The target is a putative 3-methyladenine DNA glycosylase from Hyphomicrobiales, possibly a single domain of it.

Target sequence: MDKTRAIEADAGLLCRGLAGVGGVIVETEAYTTDDAASHSFRGMTPRNAAMFEAPGTAYVYRSYGLHWCLNAVCLPGSAVLLRALAPTAGLELMAARRRTDAPRLFATGPGRLCAALGIDITHNGQSMLDPPFCLRVPSDTSEVVTGVRIGISRDVDRPWRFGLSGSPFLSRKFT

The starting design is a 65-residue minibinder: VSFLRGGPRLRSPEALEDYLRENADEADRYLPPEPDPSPDARMPRFAAVLLAYGVEAMVDPDDVD

Folding the sequences together gives this model.
Amino acid sequence: MDKTRAIEADAGLLCRGLAGVGGVIVETEAYTTDDAASHSFRGMTPRNAAMFEAPGTAYVYRSYGLHWCLNAVCLPGSAVLLRALAPTAGLELMAARRRTDAPRLFATGPGRLCAALGIDITHNGQSMLDPPFCLRVPSDTSEVVTGVRIGISRDVDRPWRFGLSGSPFLSRKFT
Amino acid sequence: VSFLRGGPRLRSPEALEDYLRENADEADRYLPPEPDPSPDARMPRFAAVLLAYGVEAMVDPDDVD
């Protein structure tokens, strides 16, 4: 009993013992200040204020009352929408939250991703560089494919959707 | 150090900016030319490409004991 908690204070063993939820980011979209599809296009508002915070800030919003979208701020007024994860940890909790046993359905899409990770409005404005979040950079590069963004009505031709080539966890195939 | 496999954690806004800046030229090979590019206008594009390279996003439970 007590050893498990002590081990959790040591470096990497805590996360394993507590079963954090997460995975490899496999699909993203970029949004910038000069981009008519971006929430920041007309500048800062109370609704989008998190988008103008420091790099790594989570900007979380509800898309048309349907689902949450999680964005990582890169520069004030610009952000990366996380569209899909390949699940690597917390698979039982994801299955329960998503009400499915099929891992390909856990986090393939912005809404599914947020549901799988337990992301909602309470995370808006928090840094993804601090607990409870953790972002790790890859040790190797992988082949990336590019295409147009999904579900927007302005600046529709910008090739600012990115995916890991060949991943079965993409929310939408690339052409 | 890091609790996760696959490389170091990004622990500060400065570390994230350094990562993006150091990798910006590499990522430019995957992106079409901008009509009027500036270094700052490119950073979200490069971050999106780099984040797609298997960056792990984890959320730990708040539970302690």
């Amino acid at each position: 009993m007590d050893k498990t908690r002590a081990i959790e204070a040591d470096a990497g063993l805590l996360c394993r013992g507590l079963a954090g939820v997460g995975g490899v980011i496999v699909e993203t979209e970029a949004y910038t200040t000069d981009d008519a599809a971006s929430h920041s296009f007309r500048g800062m508002t109370p609704r989008n204020a998190a988008m103008f915070e420091a790099p790594g800030t989570a900007y979380v919003y509800r898309s048309y009352g349907l689902h949450w979208c999680l964005n990582a701020v890169c520069l004030p007024g610009s952000a990366v929408l996380l569209r899909a994860l390949a699940p690597t940890a917390g698979l039982e909790l994801m299955a329960a939250r998503r009400r499915t046993d099929a891992p390909r359905l856990f986090a393939t899409g912005p809404g599914r991703l947020c549901a799988a990770l337990g992301i909602d409005i309470t995370h808006n404005g928090q840094s993804m560089l601090d607990p409870p979040f953790c972002l790790r950079v890859p040790s190797d590069t992988s082949e990336v494919v590019t295409g147009v963004r999904i579900g927007i009505s302005r600046d529709v031709d910008r090739p600012w959707r990115f995916g890991l080539s060949g991943s079965p966890f993409l929310s939408r195939k690339f052409t | 150090v890091s609790f996760l496999r696959g490389g170091p954690r990004l622990r500060s806004p400065e570390a994230l900016e350094d990562y993006l800046r150091e990798n910006a030229d590499e990522a430019d090979r995957y992106l079409p030319p901008e009509p009027d590019p500036s270094p700052d206008a490119r950073m979200p594009r490069f971050a999106a490409v780099l984040l797609a390279y298997g960056v792990e996003a984890m959320v730990d439970p708040d539970d302690v004991d």

Every complex here is a computer model, and every binding outcome is a prediction rather than a measurement.

The binder's strand, E56 to M58 and on to V59, forms backbone hydrogen bonds with target V21 and G23 on one side and C134 and R136 on the other. Its second helix sets small and hydrophobic side chains against target I25, C74, V80 and F162. An early loop follows target C134 to V137, and the first helix rests near target P55 and V137.

Which way does S12L move binding? Sharply downward, by prediction. Binder S12 lies in the loop just before the first helix and only grazes target L129. The mutant cannot be placed reliably, so there are no new contacts to read. Serine often caps the start of a helix, and leucine may remove that support.

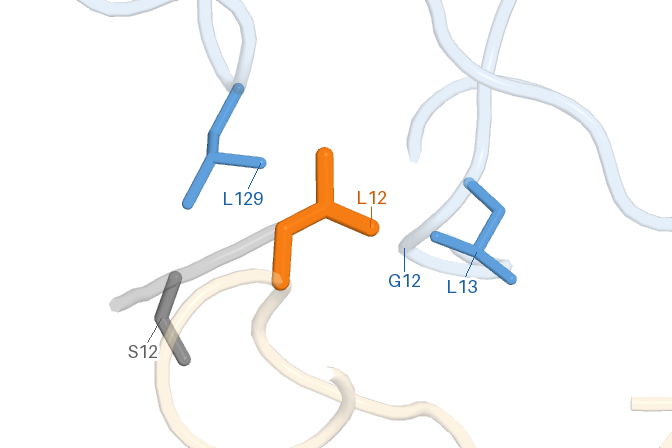
S12L near target G12, L13 and L129, with the old side chain gray, the new one orange and target residues blue. In every panel, a dashed line is a polar contact in that particular model; only those that persist from model to model count as bonds in the text.

Does the L31E mutant hold onto the target as well as before? No, it is predicted to hold less well. Binder loop residue L31 leans on target F162, whereas glutamate finds no lasting partner. Elsewhere, binder D40 reaches target T33 and binder E56 leaves target V24. The aromatic ring probably prefers a hydrophobic neighbor to a charged one.

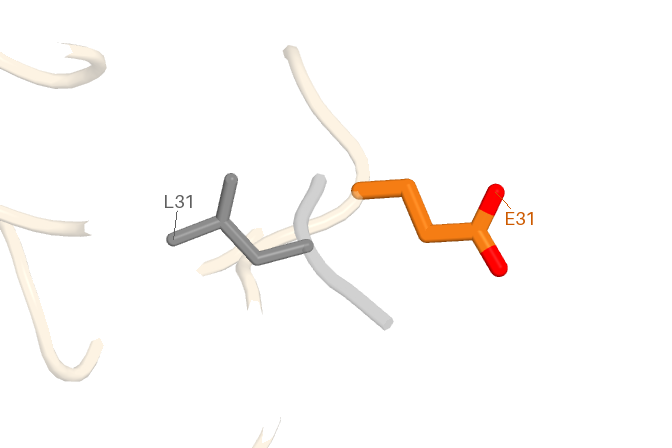
L31E, with the old binder overlaid on the new pose and no target residue close enough to draw.

Does R5L weaken binding? No, the model says it strengthens it. Neither side chain at this binder loop position keeps contact with the target, and the only new feature is binder R9 lying near the like charge of target R136. The contacts do not explain the gain. R5L is carried forward as the current lead.

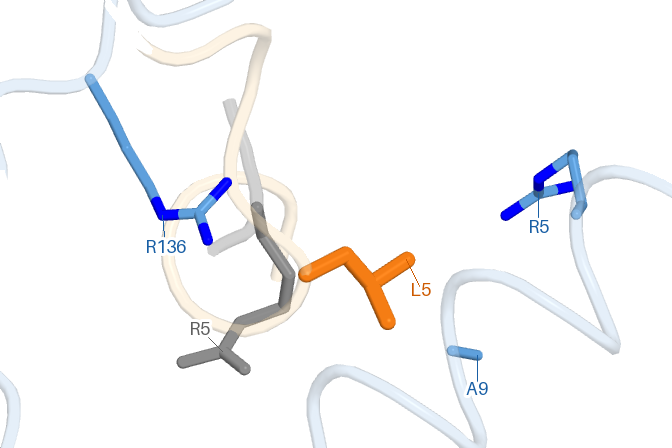
R5L with target R5, A9 and R136.

In which direction does Y53G take binding? Predicted binding improves. In the current lead, Y53 sits between the binder's second helix and its strand, against target P138 and T141. Glycine gives up those contacts but makes a backbone hydrogen bond with target S142. Binder E26 also meets target T141 and binder A52 meets target T28, while binder L10 and P13 lose side-chain contact with target L135 and A54, respectively. Removing the ring plausibly lets the two backbones approach. The current lead becomes R5L+Y53G.

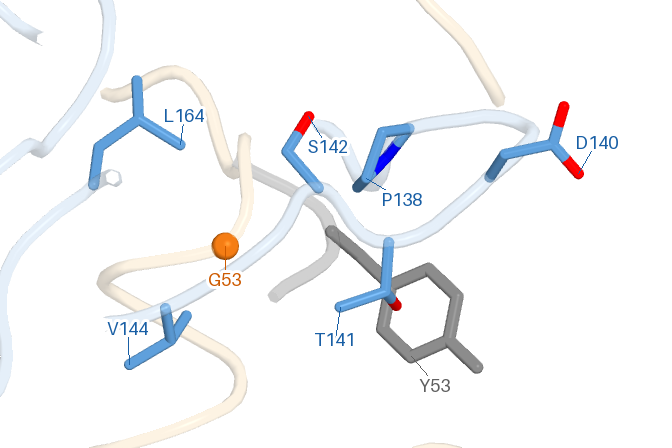
Y53G with target P138, T141, S142 and V144.

With Y19Q added, is the hold as good? No, it is expected to be far weaker. Y19, in the binder's first helix, lies against target V137, and the mutant has no dependable pose. Glutamine may be a poor substitute for a broad ring covering a hydrophobic side chain.

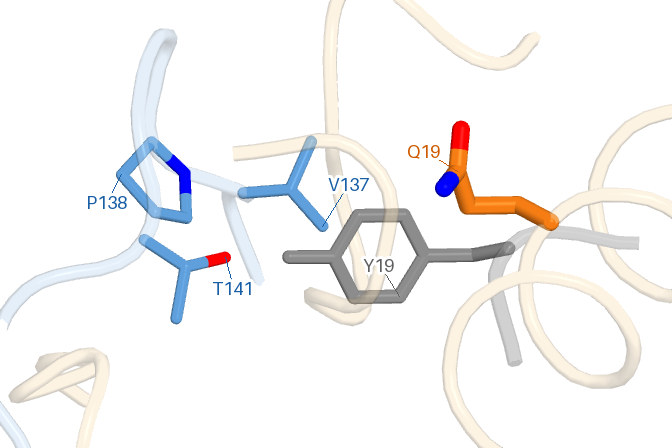
Y19Q, overlaid on the earlier design's pose, with target V137, P138 and T141.

Does a swap as mild as R9K weaken binding? Yes, in the model it does. In the binder's early loop, lysine touches target C134 and R136 as arginine did, with the same closeness of positive charges. The local contacts offer no explanation, though binder E26 does lose target T141.

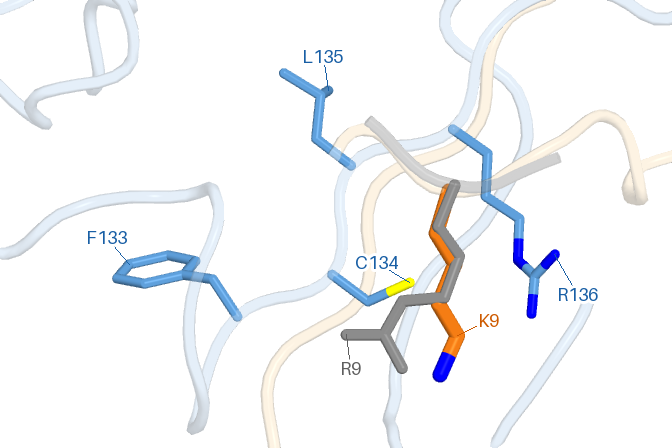
R9K beside target F133 to R136.

Does V1M push binding up or down? Neither, to judge by the prediction. Valine at the binder's tip has no stable contact, while methionine reaches target S142. Touching a polar loop from a presumably mobile chain end seems to add little, and the swap is not kept.

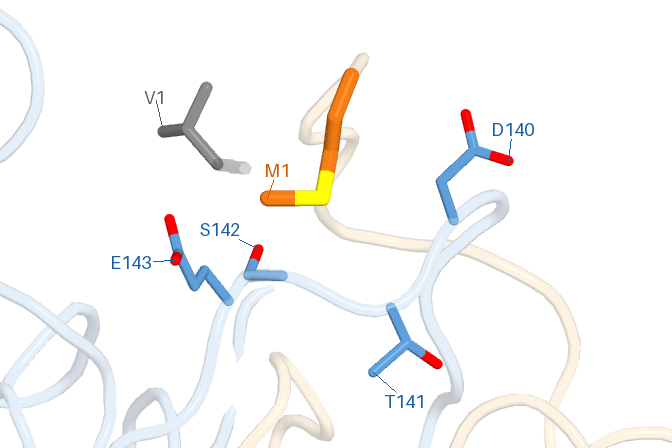
V1M near target D140 to E143, with the old binder overlaid on the new pose.

Does the L4R mutant hold on as well as the current lead? No, its computed hold is weaker. Neither residue at this binder loop position settles against the target, yet the pose shifts. Binder L10, G53 and M58 gain contacts with target L135, I25 and P132, respectively, while binder E26 and Y30 lose target T141 and E143. The effect looks indirect, perhaps through the seating of the first helix.

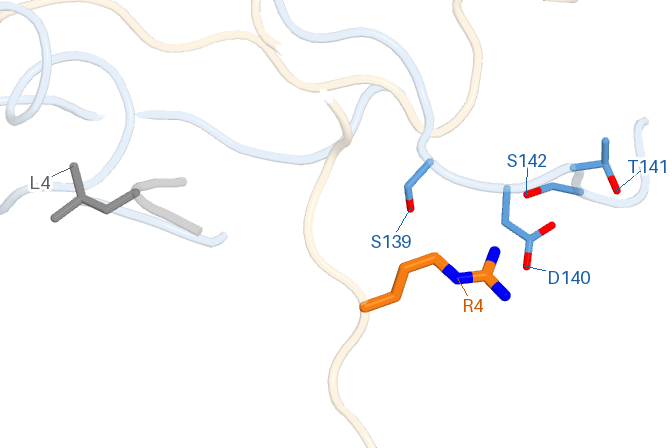
L4R near target S139 to S142, with the old binder overlaid on the new pose.

Is binding weakened by P44M? Yes, the prediction says so. P44, in the binder's second helix, fits against target T32, C74 and S78. Methionine keeps these and adds target L75 and A79, but the pose moves. Binder E34 and S38 gain hydrogen bonds to target W160 and D34, while binder Y30 loses its bond to target T146 and binder E26 leaves target T141. The longer side chain may enlarge its own patch at the expense of the overall fit.

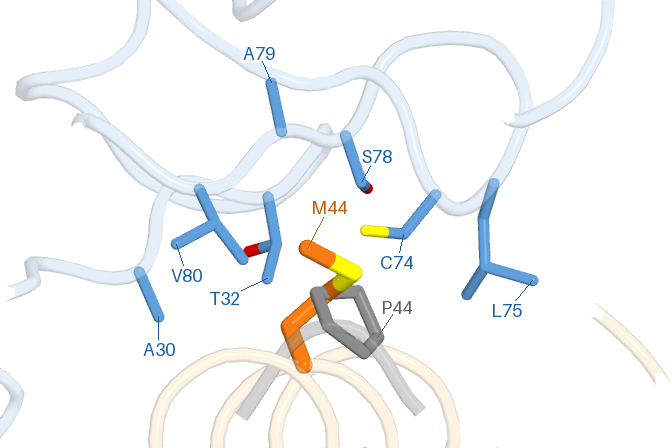
P44M with target T32, C74, L75, S78 and A79.

Where does D60Y send binding? Modeled binding deteriorates. D60, just past the binder's strand, makes backbone hydrogen bonds with target G20 and P132. Tyrosine keeps the P132 bond, touches target C15, G20 and C134, and bonds to the backbone of target G12. These additions apparently fail to repay the lost backbone pairing with G20.

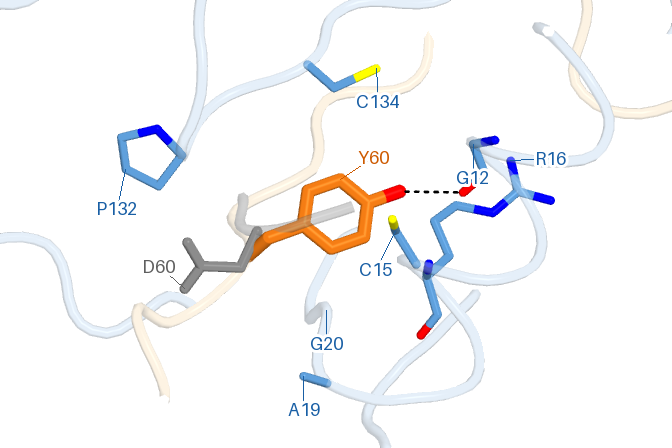
D60Y with target G12, C15, G20, P132 and C134.

Does the M43L mutant keep its hold? Yes, it is predicted to hold about as well. Both residues lie against target C74 and L75 from the binder's second helix, suggesting that either medium-sized hydrophobic side chain serves. The current lead retains methionine.

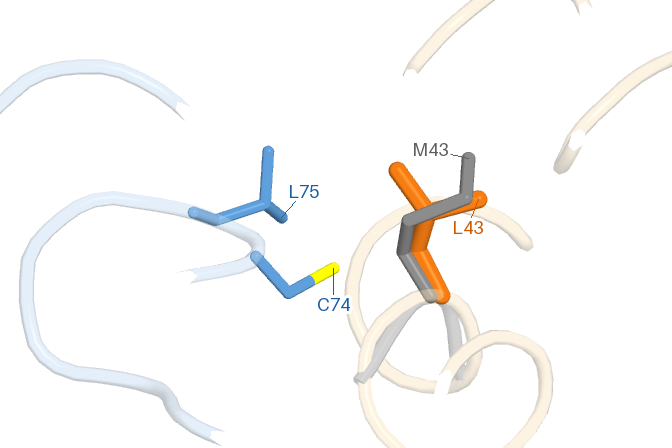
M43L against target C74 and L75.

Does R9F weaken binding? Yes, predicted binding falls. Phenylalanine removes the positive charge near target R136, but also the contact with it, lying instead against target G12 and C134 in a different pose. Since lysine also does worse, something particular to arginine's shape or bonding may matter more here than charge alone.

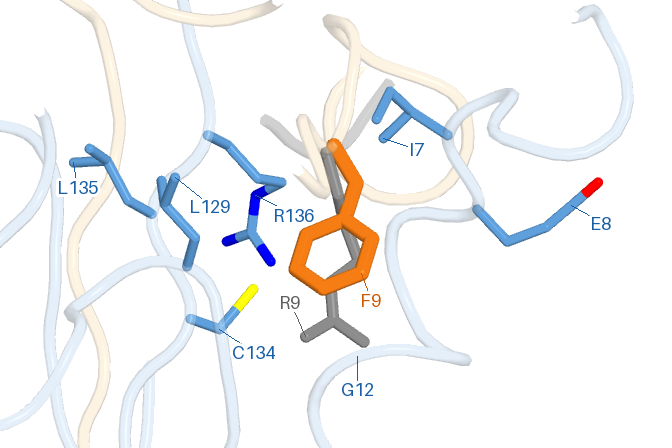
R9F with target G12, C134 and R136.

Which way does binding go with L51W? Downward, according to the model. L51, in the binder's second helix, nestles against target I25 and V80. Tryptophan keeps I25 but exchanges V80 for target A72, L82 and L135. Binder R9 and A52 gain contacts, while binder G53's backbone-to-backbone bond with target S142 gives way to a different hydrogen bond. The site is hydrophobic, but the large ring probably disturbs the neighboring fit.

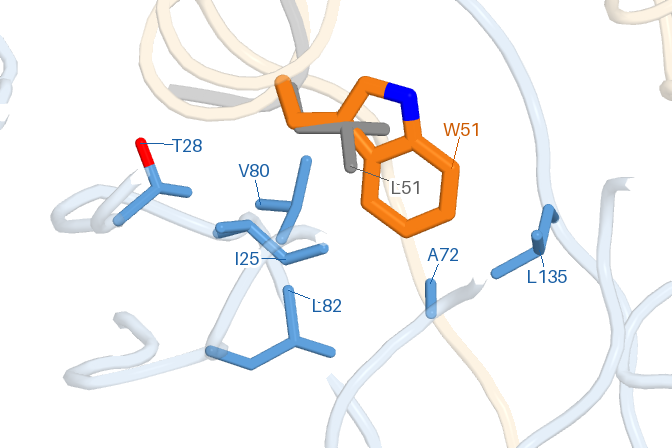
L51W with target I25, A72, V80, L82 and L135.

Does the N23I mutant hold on as firmly? No, the predicted loss is large. N23, in the binder's first helix, just brushes target T141, and isoleucine makes no lasting contact. Binder R9 gains a hydrogen bond to target F133, but binder E26 and Y30 lose target T141 and T146. Asparagine may help position this helix.

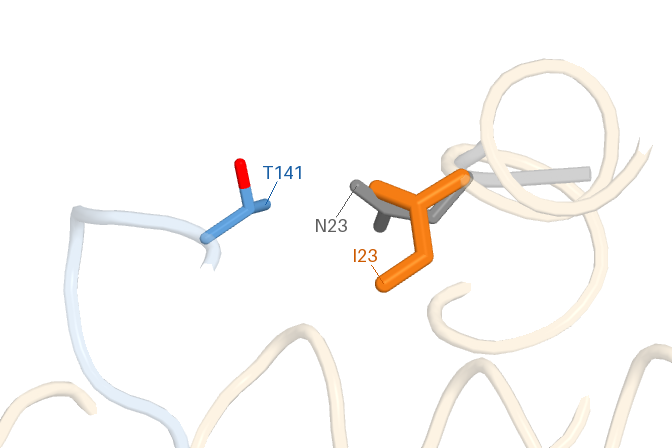
N23I near target T141.

Does N23D, which keeps nearly the same shape, weaken binding? Yes, and severely, in the prediction. The light touch on target T141 is replaced by a complex too uncertain to interpret. With both a hydrophobic and an acidic replacement faring badly, the neutral amide may be what counts, though the contacts cannot show why.

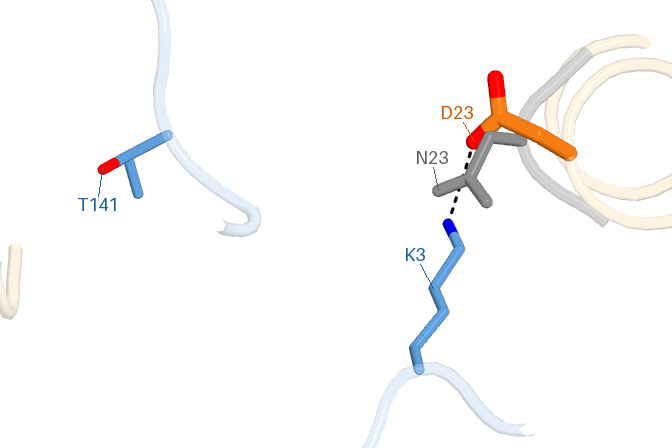
N23D with target K3 and T141.

What direction does binding take with E26N? Steeply downward, as computed. E26, also in the binder's first helix, rests on target T141, and asparagine keeps no contact. It may be too short to reach, though it also removes a charge and is less suited to a helix.

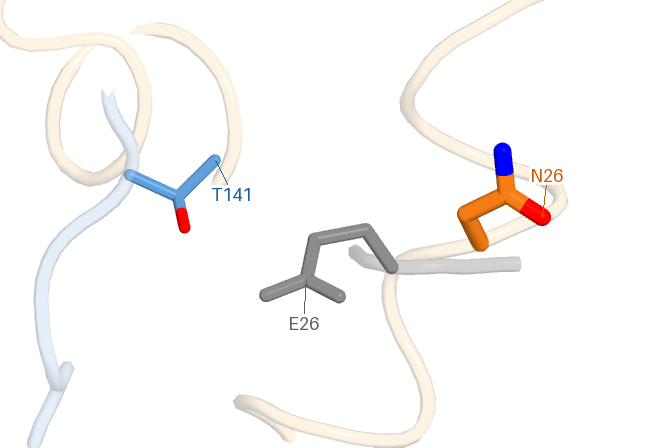
E26N near target T141.

Does the P32V mutant hold on as well? Yes, its expected binding is about the same. In this binder loop, valine touches target P159 just as proline does, and binder E34 gains a hydrogen bond to target W160. Either compact nonpolar residue seems adequate, and the swap is not carried forward.

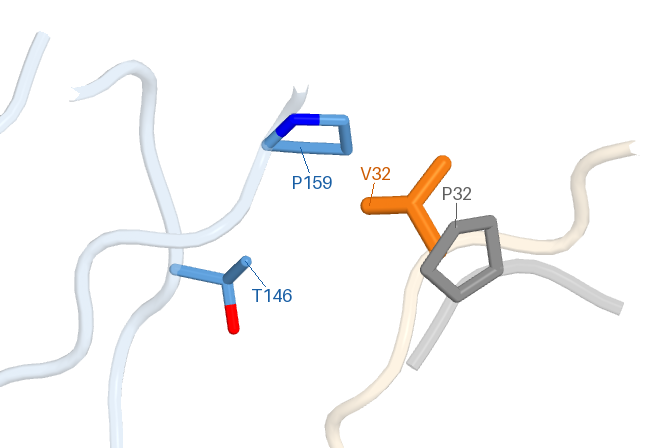
P32V with target T146 and P159.

The best design overall is R5L+Y53G, with a confidently modeled interface and predicted binding far better than at the start.

Final sequence: VSFLLGGPRLRSPEALEDYLRENADEADRYLPPEPDPSPDARMPRFAAVLLAGGVEAMVDPDDVD

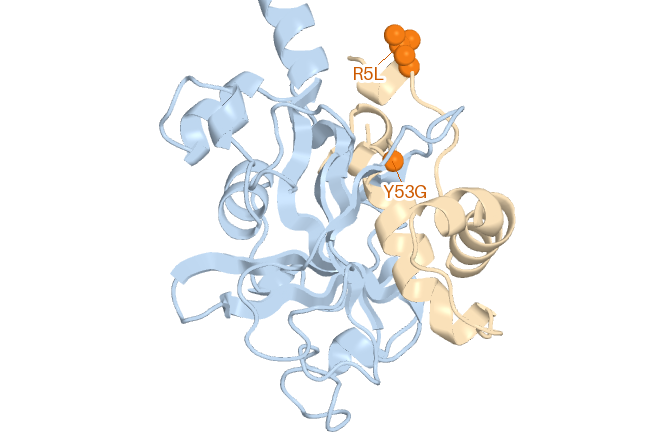
The whole final complex, with the target pale blue, the binder pale orange and the side chains that differ from the start as orange spheres.

So what does this target want from a binder? The models center the interface on backbone pairing by binder residues 55 to 60 and 8 to 10, together with the second helix, where A48, V49 and A52 meet target F162. Most of these positions go untested. Among those tried, the predictions favor glycine at binder position 53 for backbone bonding to target S142, and aspartate at 60 by target G20. They favor moderately sized nonpolar residues at 31, 43 and 51, facing target F162, C74/L75 and I25/V80, and compact ones at 32 and 44.

Along the binder's first helix, they favor Y19 over target V137, with N23 and E26 beside target T141. In the early loop they favor leucine at 4 and 5, arginine at 9 and serine at 12, for reasons the contacts leave unclear. They argue against a negative charge facing target F162, extra bulk at binder positions 44, 51 or 60, and swaps that gain local contacts while pulling the first helix away from target T141 to T146.